# Redesigning a minibinder for a DksA/TraR zinc finger protein

The target is a zinc finger DksA/TraR C4-type domain-containing protein from Candidatus Yanofskybacteria.

Target sequence: MTTEEIQKLKEILQARKDQIKTELESVAVKSPSIKGDYDPKMPNYDDDMHDEDSYVREVSDMAVNVAYEQQLEKELEDIQTTLKKIDDGTYGKCEKCAQAIHSERLKAMPVAKLCISCAKIK

Starting binder sequence: SSDEEDILYKLYALIYELFQKAKSPEEVKEAALKLKEKIIEELGDDDDDEGDEEAIQEALRALKWAVMIGMYNLAKKQS

Co-folded model of the target and the binder:
């Protein structure tokens, strides 16, 4: 990738980082109990189990919210790592094999940490 | 395995080109839905290869980034 392409990418990543921080703040405001006024006593799902339809729905809603927040946090971490690599001059090198990541992969997945071969192997 | 890598590189190029052509948020959404179906079709029709799930997730992640980049570019043009 050219220097101009990388600089444009840095701008995009910074904008997305700001969006994610805003979105995470919005989620925290909608459910402020965890950090701002959190109760160390977790909700007791045993009380919900005397109604199994209610229990299934509650677990399903919980899993969706946790998955969304975890996705945003993971994406934020990936963006921050990528921005650091751009500043360090190491962007575009596979973390596993140190080979250059193909530019087509970087253009489609700017936060890629591994080349396609290493990513498939786990 | 090597066939999956070839398919992924073709999908990366296709994803990039289609989102460069999108001129509205609606076109980005339509392109994303069509590409999601194509990713599953191209990578998920081999039911005896457990590696398919990893390749699908890699392609879906690339599609997510293309949507975000496409939306950013569209928003920047209107500002």
């Amino acid at each position: 990738m050219t220097t101009e392409e990388i600089q444009k990418l840095k701008e995009i990543l910074q904008a997305r980082k700001d969006q994610i921080k805003t979105e995470l703040e919005s989620v925290a405001v909608k459910s402020p109990s965890i950090k701002g006024d959190y109760d160390p006593k977790m909700p007791n799902y045993d009380d919900d189990m005397h109604d199994e339809d209610s229990y299934v729905r509650e677990v399903s809603d919980m899993a969706v919210n946790v998955a969304y927040e975890q996705q945003l946090e993971k994406e934020l971490e990936d963006i921050q790592t990528t921005l650091k690599k751009i500043d360090d001059g190491t962007y575009g090198k596979c973390e596993k094999c140190a080979q250059a990541i193909h530019s087509e992969r970087l253009k489609a997945m700017p936060v890629a940490k591994l080349c396609i071969s290493c990513a498939k192997i786990k | 395995s090597s066939d999956e890598e070839d398919i992924l590189y073709k999908l990366y190029a296709l994803i990039y080109e289609l989102f460069q052509k999108a001129k509205s948020p609606e076109e980005v959404k339509e392109a994303a839905l069509k590409l999601k179906e194509k990713i599953i079709e191209e990578l998920g029709d081999d039911d005896d290869d457990e590696g398919d799930e990893e390749a699908i997730q890699e392609a879906l992640r690339a599609l997510k980034w293309a949507v975000m980049i496409g939306m950013y570019n569209l928003a920047k043009k209107q500002s």

Nothing here was measured in the lab; all structures and binding effects are computational predictions.

## Round 1: R61Y/A62L

Q: On binder helix 3, R61 rests against target M109, and A62 against target A108 and M109. What does R61Y/A62L do?

A: Predicted binding is reduced, so the starting design remains the parent sequence. The variant cannot be reliably placed on the target. Crowding near target M109 is plausible, but either substitution could be responsible.

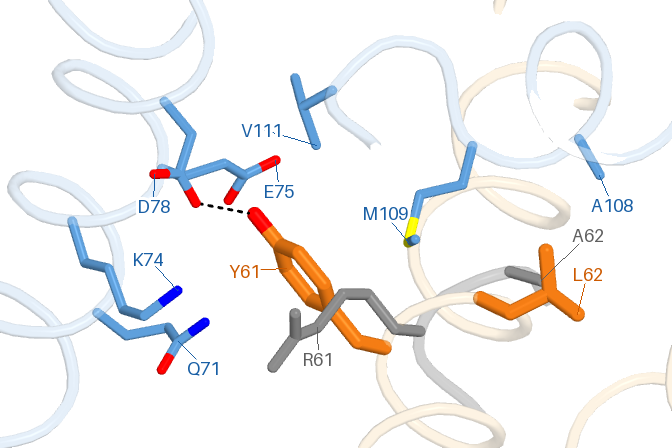
R61Y/A62L near target A108, M109 and V111, with old side chains gray, new ones orange and target residues blue. Here and below, any dashes link polar atoms that lie close in one sampled model; only those that persist from model to model count as bonds in the text.

## Round 2: E58Y

Q: Binder E58 forms a salt bridge with target R105. How does E58Y fare?

A: It ranks worse and is dropped. No dependable bound structure emerges. Tyrosine gives up the charge, and its rigid ring may fit too poorly to compensate.

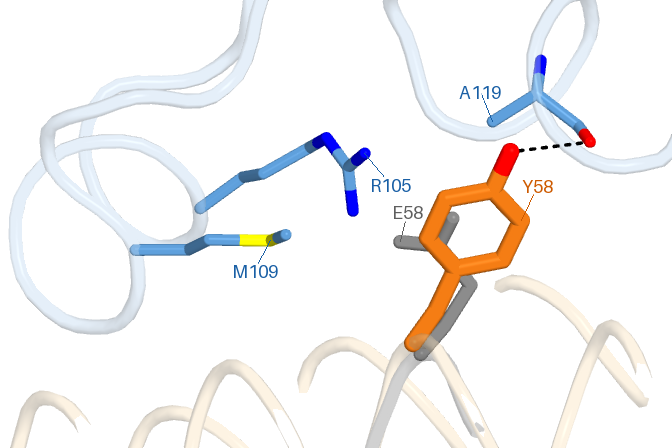
E58Y beside target R105, M109 and A119.

## Round 3: Y9M/E54R/E58D

Q: Binder Y9 lies against target H102 and I116, E54 grazes target K122, and E58 pairs with target R105. What comes of Y9M/E54R/E58D?

A: Predicted binding is improved, and all three enter the parent sequence. M9 keeps the old contacts and adds target E104, R54 settles against target K122, and D58 preserves the salt bridge. Binder L8 also reaches target K120. Removing a negative charge at 54 or adding flexibility at 9 may allow closer packing, but their contributions cannot be separated.

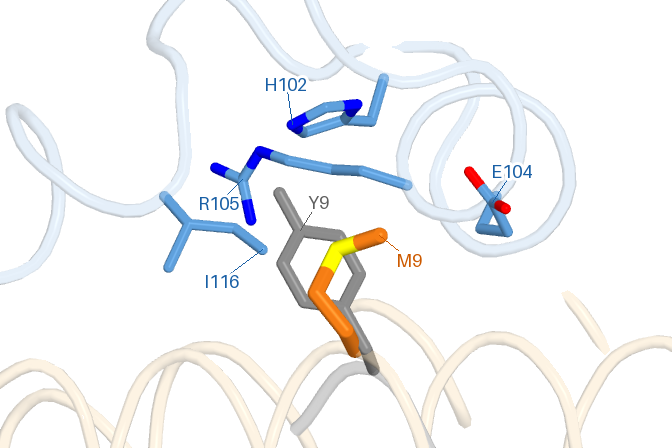
Y9M among target H102, E104, R105 and I116.

## Round 4: R61E

Q: Binder R61 leans on target M109. Does reversing its charge with R61E matter?

A: Predicted binding is essentially unchanged, and the parent sequence keeps arginine. E61 still meets target M109, suggesting that this contact depends on the side chain's carbon stem more than its charged tip.

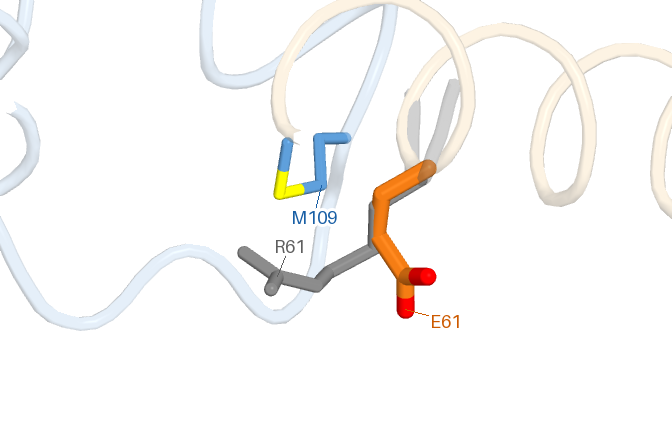
R61E next to target M109.

## Round 5: D58M

Q: Binder D58 holds the salt bridge to target R105. What happens with the uncharged D58M?

A: The substitution is computed to be favorable and is adopted. The bridge is gone, but M58 nestles against target I116, A119 and K120. Binder R54 also gains a hydrogen bond to the backbone of target A119 and contact with target K120. A flexible nonpolar chain probably fits this patch as tyrosine could not, and its packing seems to outweigh the charge pair.

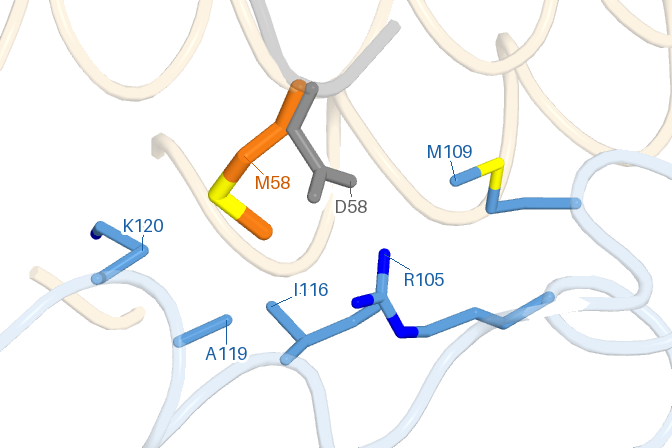
D58M with target R105, I116, A119 and K120.

## Round 6: M9Y/R54V/Y72F

Q: Binder M9 touches target H102, E104 and I116; R54 engages target A119, K120 and K122; and Y72 covers target I12 and A15. How does M9Y/R54V/Y72F compare?

A: It is inferior by the score and is set aside. Y9 hydrogen-bonds to target H102 but loses E104, while F72 keeps the same partners. V54 retains only target K120, escaping a nearby positive charge but losing the backbone hydrogen bond. Valine's short reach is one possible cause.

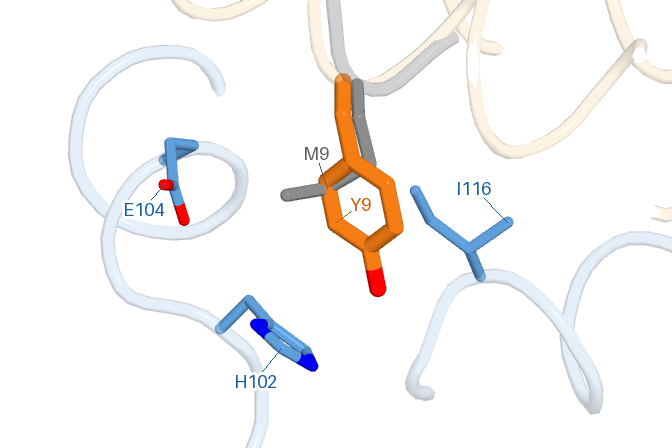
M9Y beside target H102, E104 and I116.

## Round 7: E5H/A62E/Y72N

Q: Binder E5 contacts target I116 and hydrogen-bonds to S117, A62 sits on target A108, and Y72 on target I12 and A15. What is the effect of E5H/A62E/Y72N?

A: Predicted binding is sharply reduced, and the parent sequence stands. The modelled complex is too uncertain to interpret. A disrupted hydrogen bond, a charge in a tight nonpolar spot and a missing aromatic ring could each contribute.

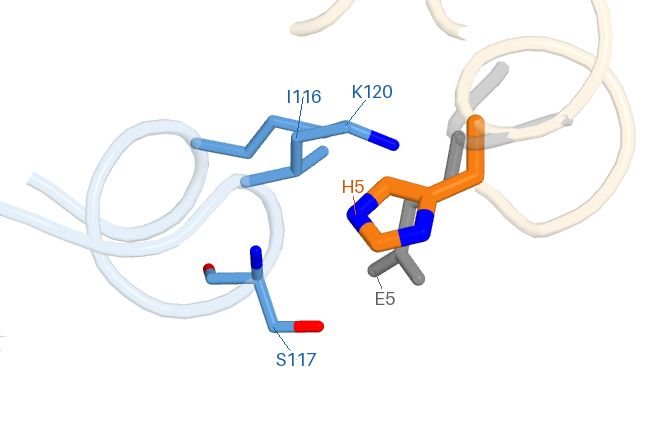
E5H near target I116, S117 and K120, with the variant overlaid on the parent's pose.

## Round 8: R61E/A66S

Q: Binder R61 now pairs with target D78 as well as touching M109, while A66 only brushes target A108. Where does R61E/A66S lead?

A: The pair ranks better and joins the parent sequence. S66 hydrogen-bonds to the backbone of target A108. E61 stays on target M109 but faces the like charge of D78. Since R61E alone was neutral in an earlier parent, the serine hydroxyl is the likelier source of the gain.

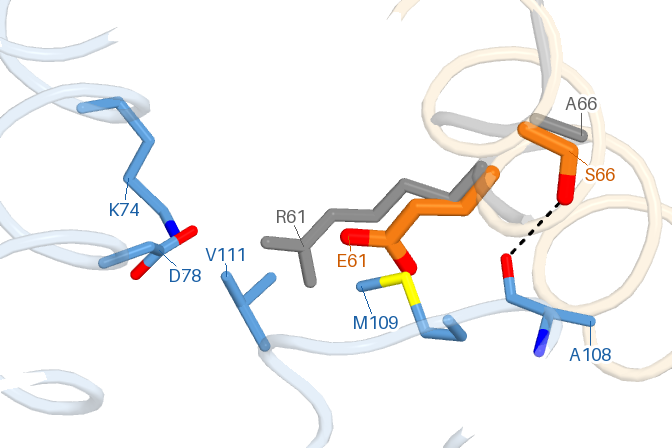
R61E/A66S with target D78, A108 and M109.

## Round 9: K29M/G51E

Q: Neither binder K29, on helix 2, nor G51, in a loop, has a lasting target contact. What does K29M/G51E change?

A: The pair is predicted to be harmless but no help, and is not kept. Both new residues stay off the interface, which probably explains the tie.

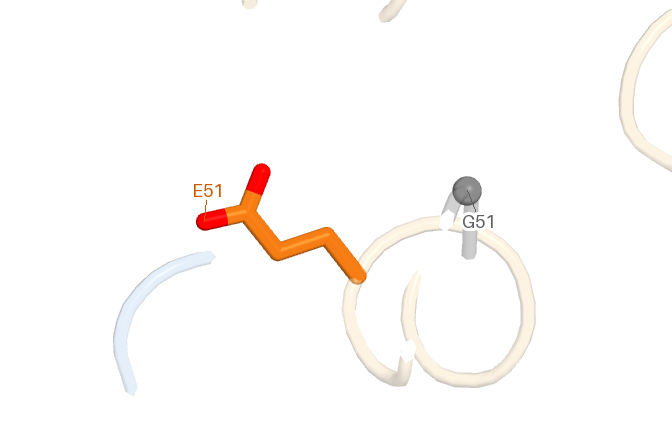
G51E, with the old binder overlaid on the new pose and no target residue close enough to draw.

## Round 10: K10R/Y16P/A55L

Q: Binder Y16 rests on target K107, while K10 and A55 have no regular partner. How does K10R/Y16P/A55L perform?

A: It is computed to be unfavorable and is discarded. P16 hardly reaches target K107, and R10 stays out of contact. L55 meets target K120 as binder M58 loses it, and binder S66 loses its hydrogen bond. Proline may distort helix 1, though competition from L55 could also matter.

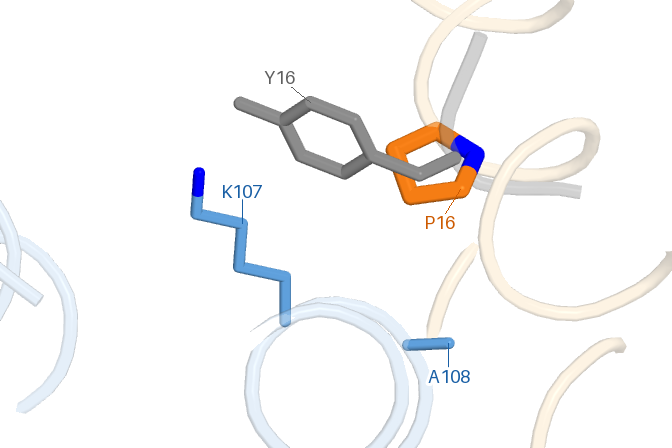
Y16P beside target K107 and A108.

## Round 11: I56M/M58D

Q: Binder I56 makes no consistent contact, whereas M58 lies across target I116, A119 and K120. What about I56M/M58D?

A: This variant ranks worse, leaving the parent sequence as it is. D58 recovers the salt bridge to target R105 but forfeits methionine's packing, and M56 finds no partner. That agrees with round 5, although an effect of I56M on the fold cannot be excluded.

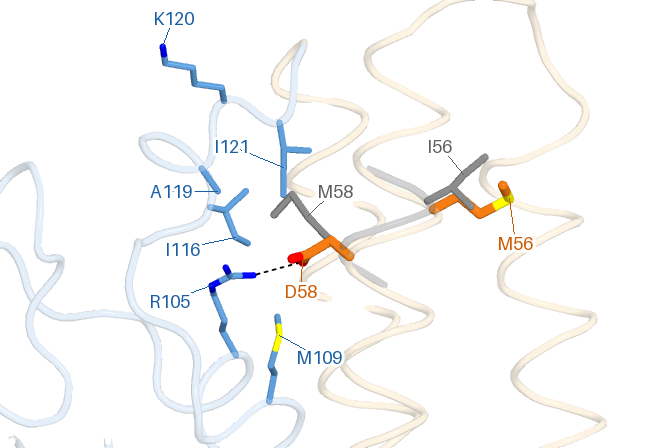
I56M/M58D with target R105, I116, A119 and K120.

## Round 12: K34R

Q: Binder K34, on helix 2, has no persistent contact with the target. Does K34R make a difference?

A: It ranks about level and is not carried forward. Arginine keeps the charge and likewise stays clear of the target, so the interface presumably feels little change.

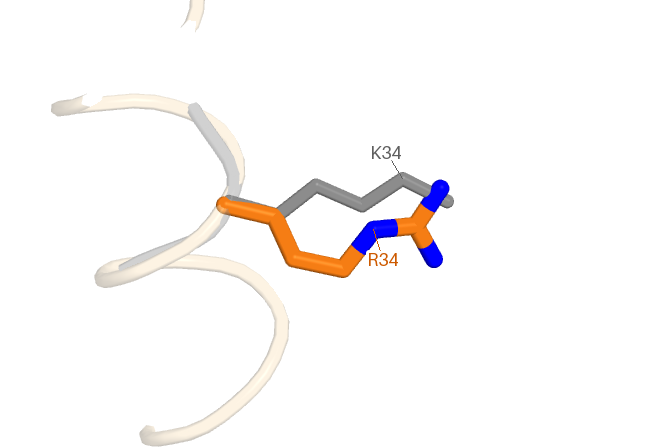
K34R, with no target residue near enough to show.

## Round 13: L8A/A55L/K64R

Q: Binder L8 presses on target I116; A55 and K64 have no stable contacts in this parent. What follows from L8A/A55L/K64R?

A: The combination is predicted to be harmful and is rejected. A8 only skims target I116, L55 again takes over target K120 from binder M58, and R64 remains unpaired. Thinner packing here may outweigh a new salt bridge between binder E61 and target K74.

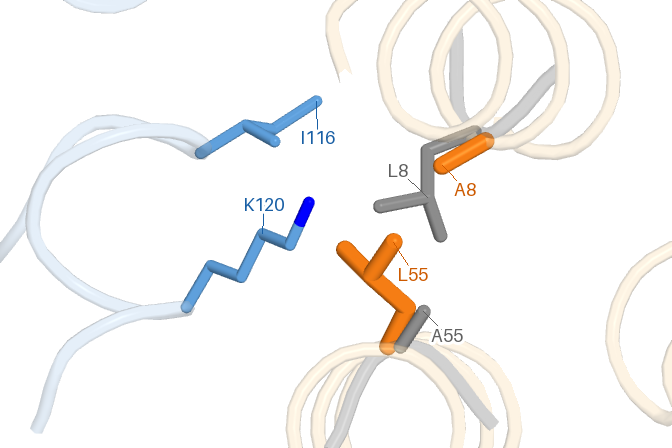
L8A/A55L near target I116 and K120.

## Round 14: Y12H/A13E/K76L

Q: Binder Y12 touches target E104, R105, A108 and I116, hydrogen-bonding to R105. Binder A13 grazes target E104, and K76 forms a salt bridge with target E11. How does Y12H/A13E/K76L rank?

A: It is inferior by the score, so none is kept. H12 preserves the hydrogen bond but loses target E104, E13 brings a negative charge against that same glutamate, and L76 abandons the salt bridge. Any of these might account for the decline.

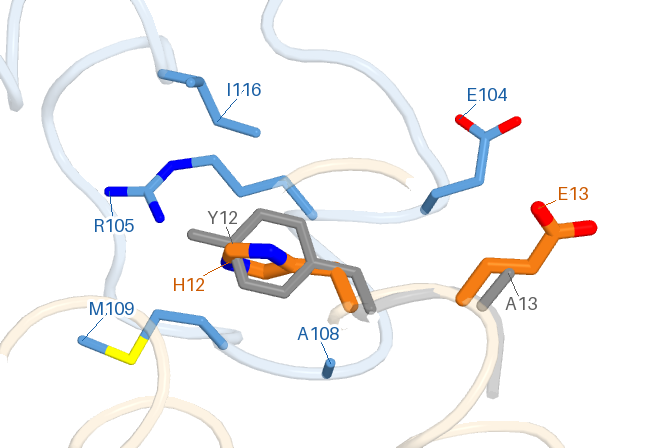
Y12H/A13E among target E104, R105, A108 and I116.

## Round 15: L8A

Q: Binder L8 sits against target I116. What does L8A do alone?

A: It ranks far worse, and leucine stays. A8 still touches target I116, but binder E5 loses its packing against target I116 and S117. Leucine's bulk may help seat this end of helix 1. The contacts do not clearly explain why the drop exceeds that in round 13.

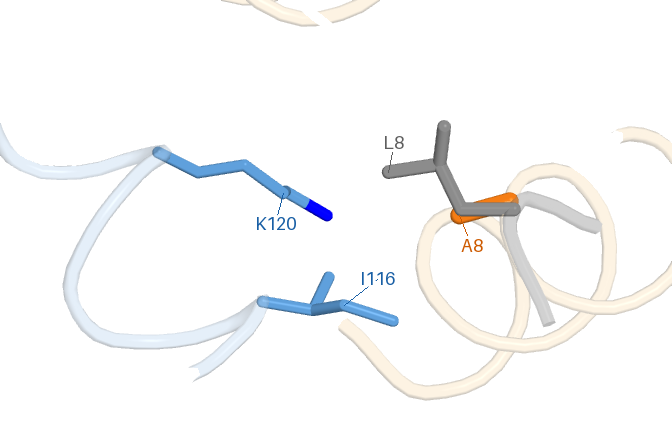
L8A beside target I116 and K120.

## Round 16: G51E

Q: Binder loop residue G51 has no regular target partner. How does G51E fare by itself?

A: Predicted binding is about unchanged, and the parent sequence retains glycine. E51 forms no lasting contact, which suggests, as in round 9, that the loop simply tolerates it.

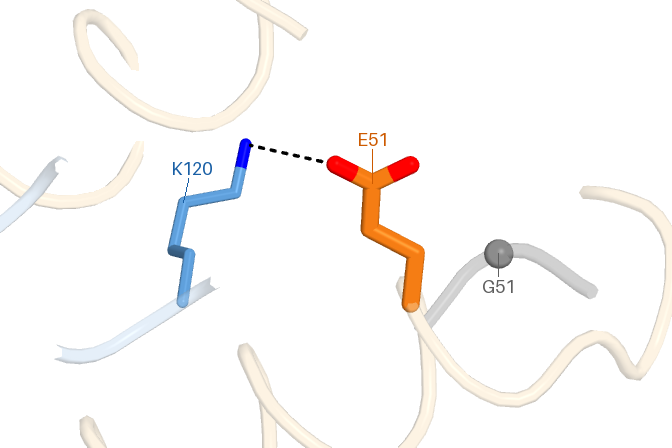
G51E and target K120, with the old binder overlaid on the new pose.

## Round 17: L8V/A13Q/S66N

Q: Binder L8 contacts target I116, A13 brushes target E104, and S66 hydrogen-bonds to the backbone of target A108. What results from L8V/A13Q/S66N?

A: Predicted binding is reduced, and the variant is dropped. V8 and N66 keep their predecessors' contacts, while Q13 has none. However, binder Y12 trades target E104 and I116 for M109, and binder I15 leaves target A108. Helix 1 may have shifted, though no single substitution can be blamed.

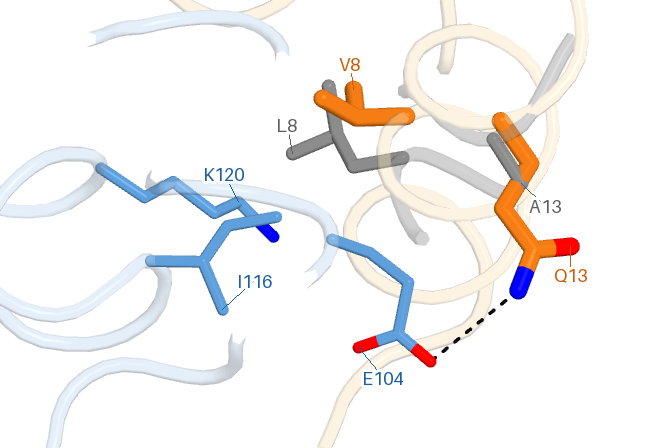
L8V/A13Q near target E104, I116 and K120.

## What this target wants from a binder

The best design comes from round 8. It carries Y9M/E54R/E58M/R61E/A66S, ranks far better than the start, and has a confidently predicted interface.

Final binder sequence: SSDEEDILMKLYALIYELFQKAKSPEEVKEAALKLKEKIIEELGDDDDDEGDERAIQMALEALKWSVMIGMYNLAKKQS

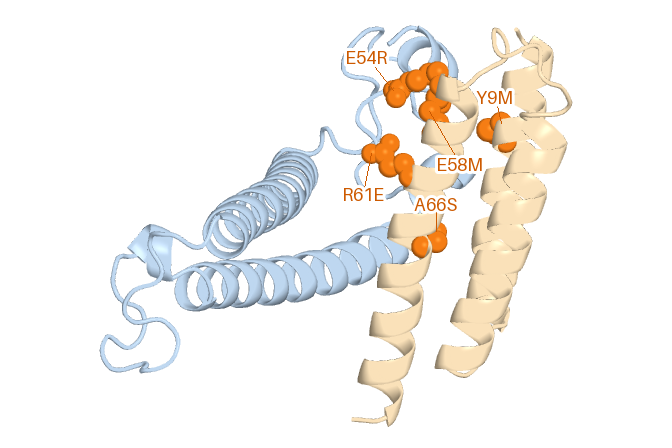
The final complex, with the target pale blue, the binder pale orange and side chains that differ from the start as orange spheres.

On binder helix 1, the predictions favor substantial packing around target I116. A full-sized leucine at 8 has the clearest support, since alanine alone is strongly unfavorable. Binder E5, M9, Y12 and Y16 complete this face, though they were changed only in combinations.

On helix 3, they favor flexible, nonpolar methionine at 58 over aspartate and its salt bridge. Long arginine at 54 and small, polar serine at 66 both hydrogen-bond to the target backbone, although neither was tested alone. The best model also keeps a small A62 against target A108, an aromatic Y72 on target I12 and A15, and a positive K76 opposite target E11. Binder W65, never varied, spans target I79, M109, P110 and V111.

The predictions argue against shrinking binder L8 or placing tyrosine at 58. With less certainty, they also discourage larger residues at 62, proline at 16 and leucine at 55. Position 61 appears to accept either charge, and the substitutions tried at 29, 34 and 51 leave predicted binding about where it was.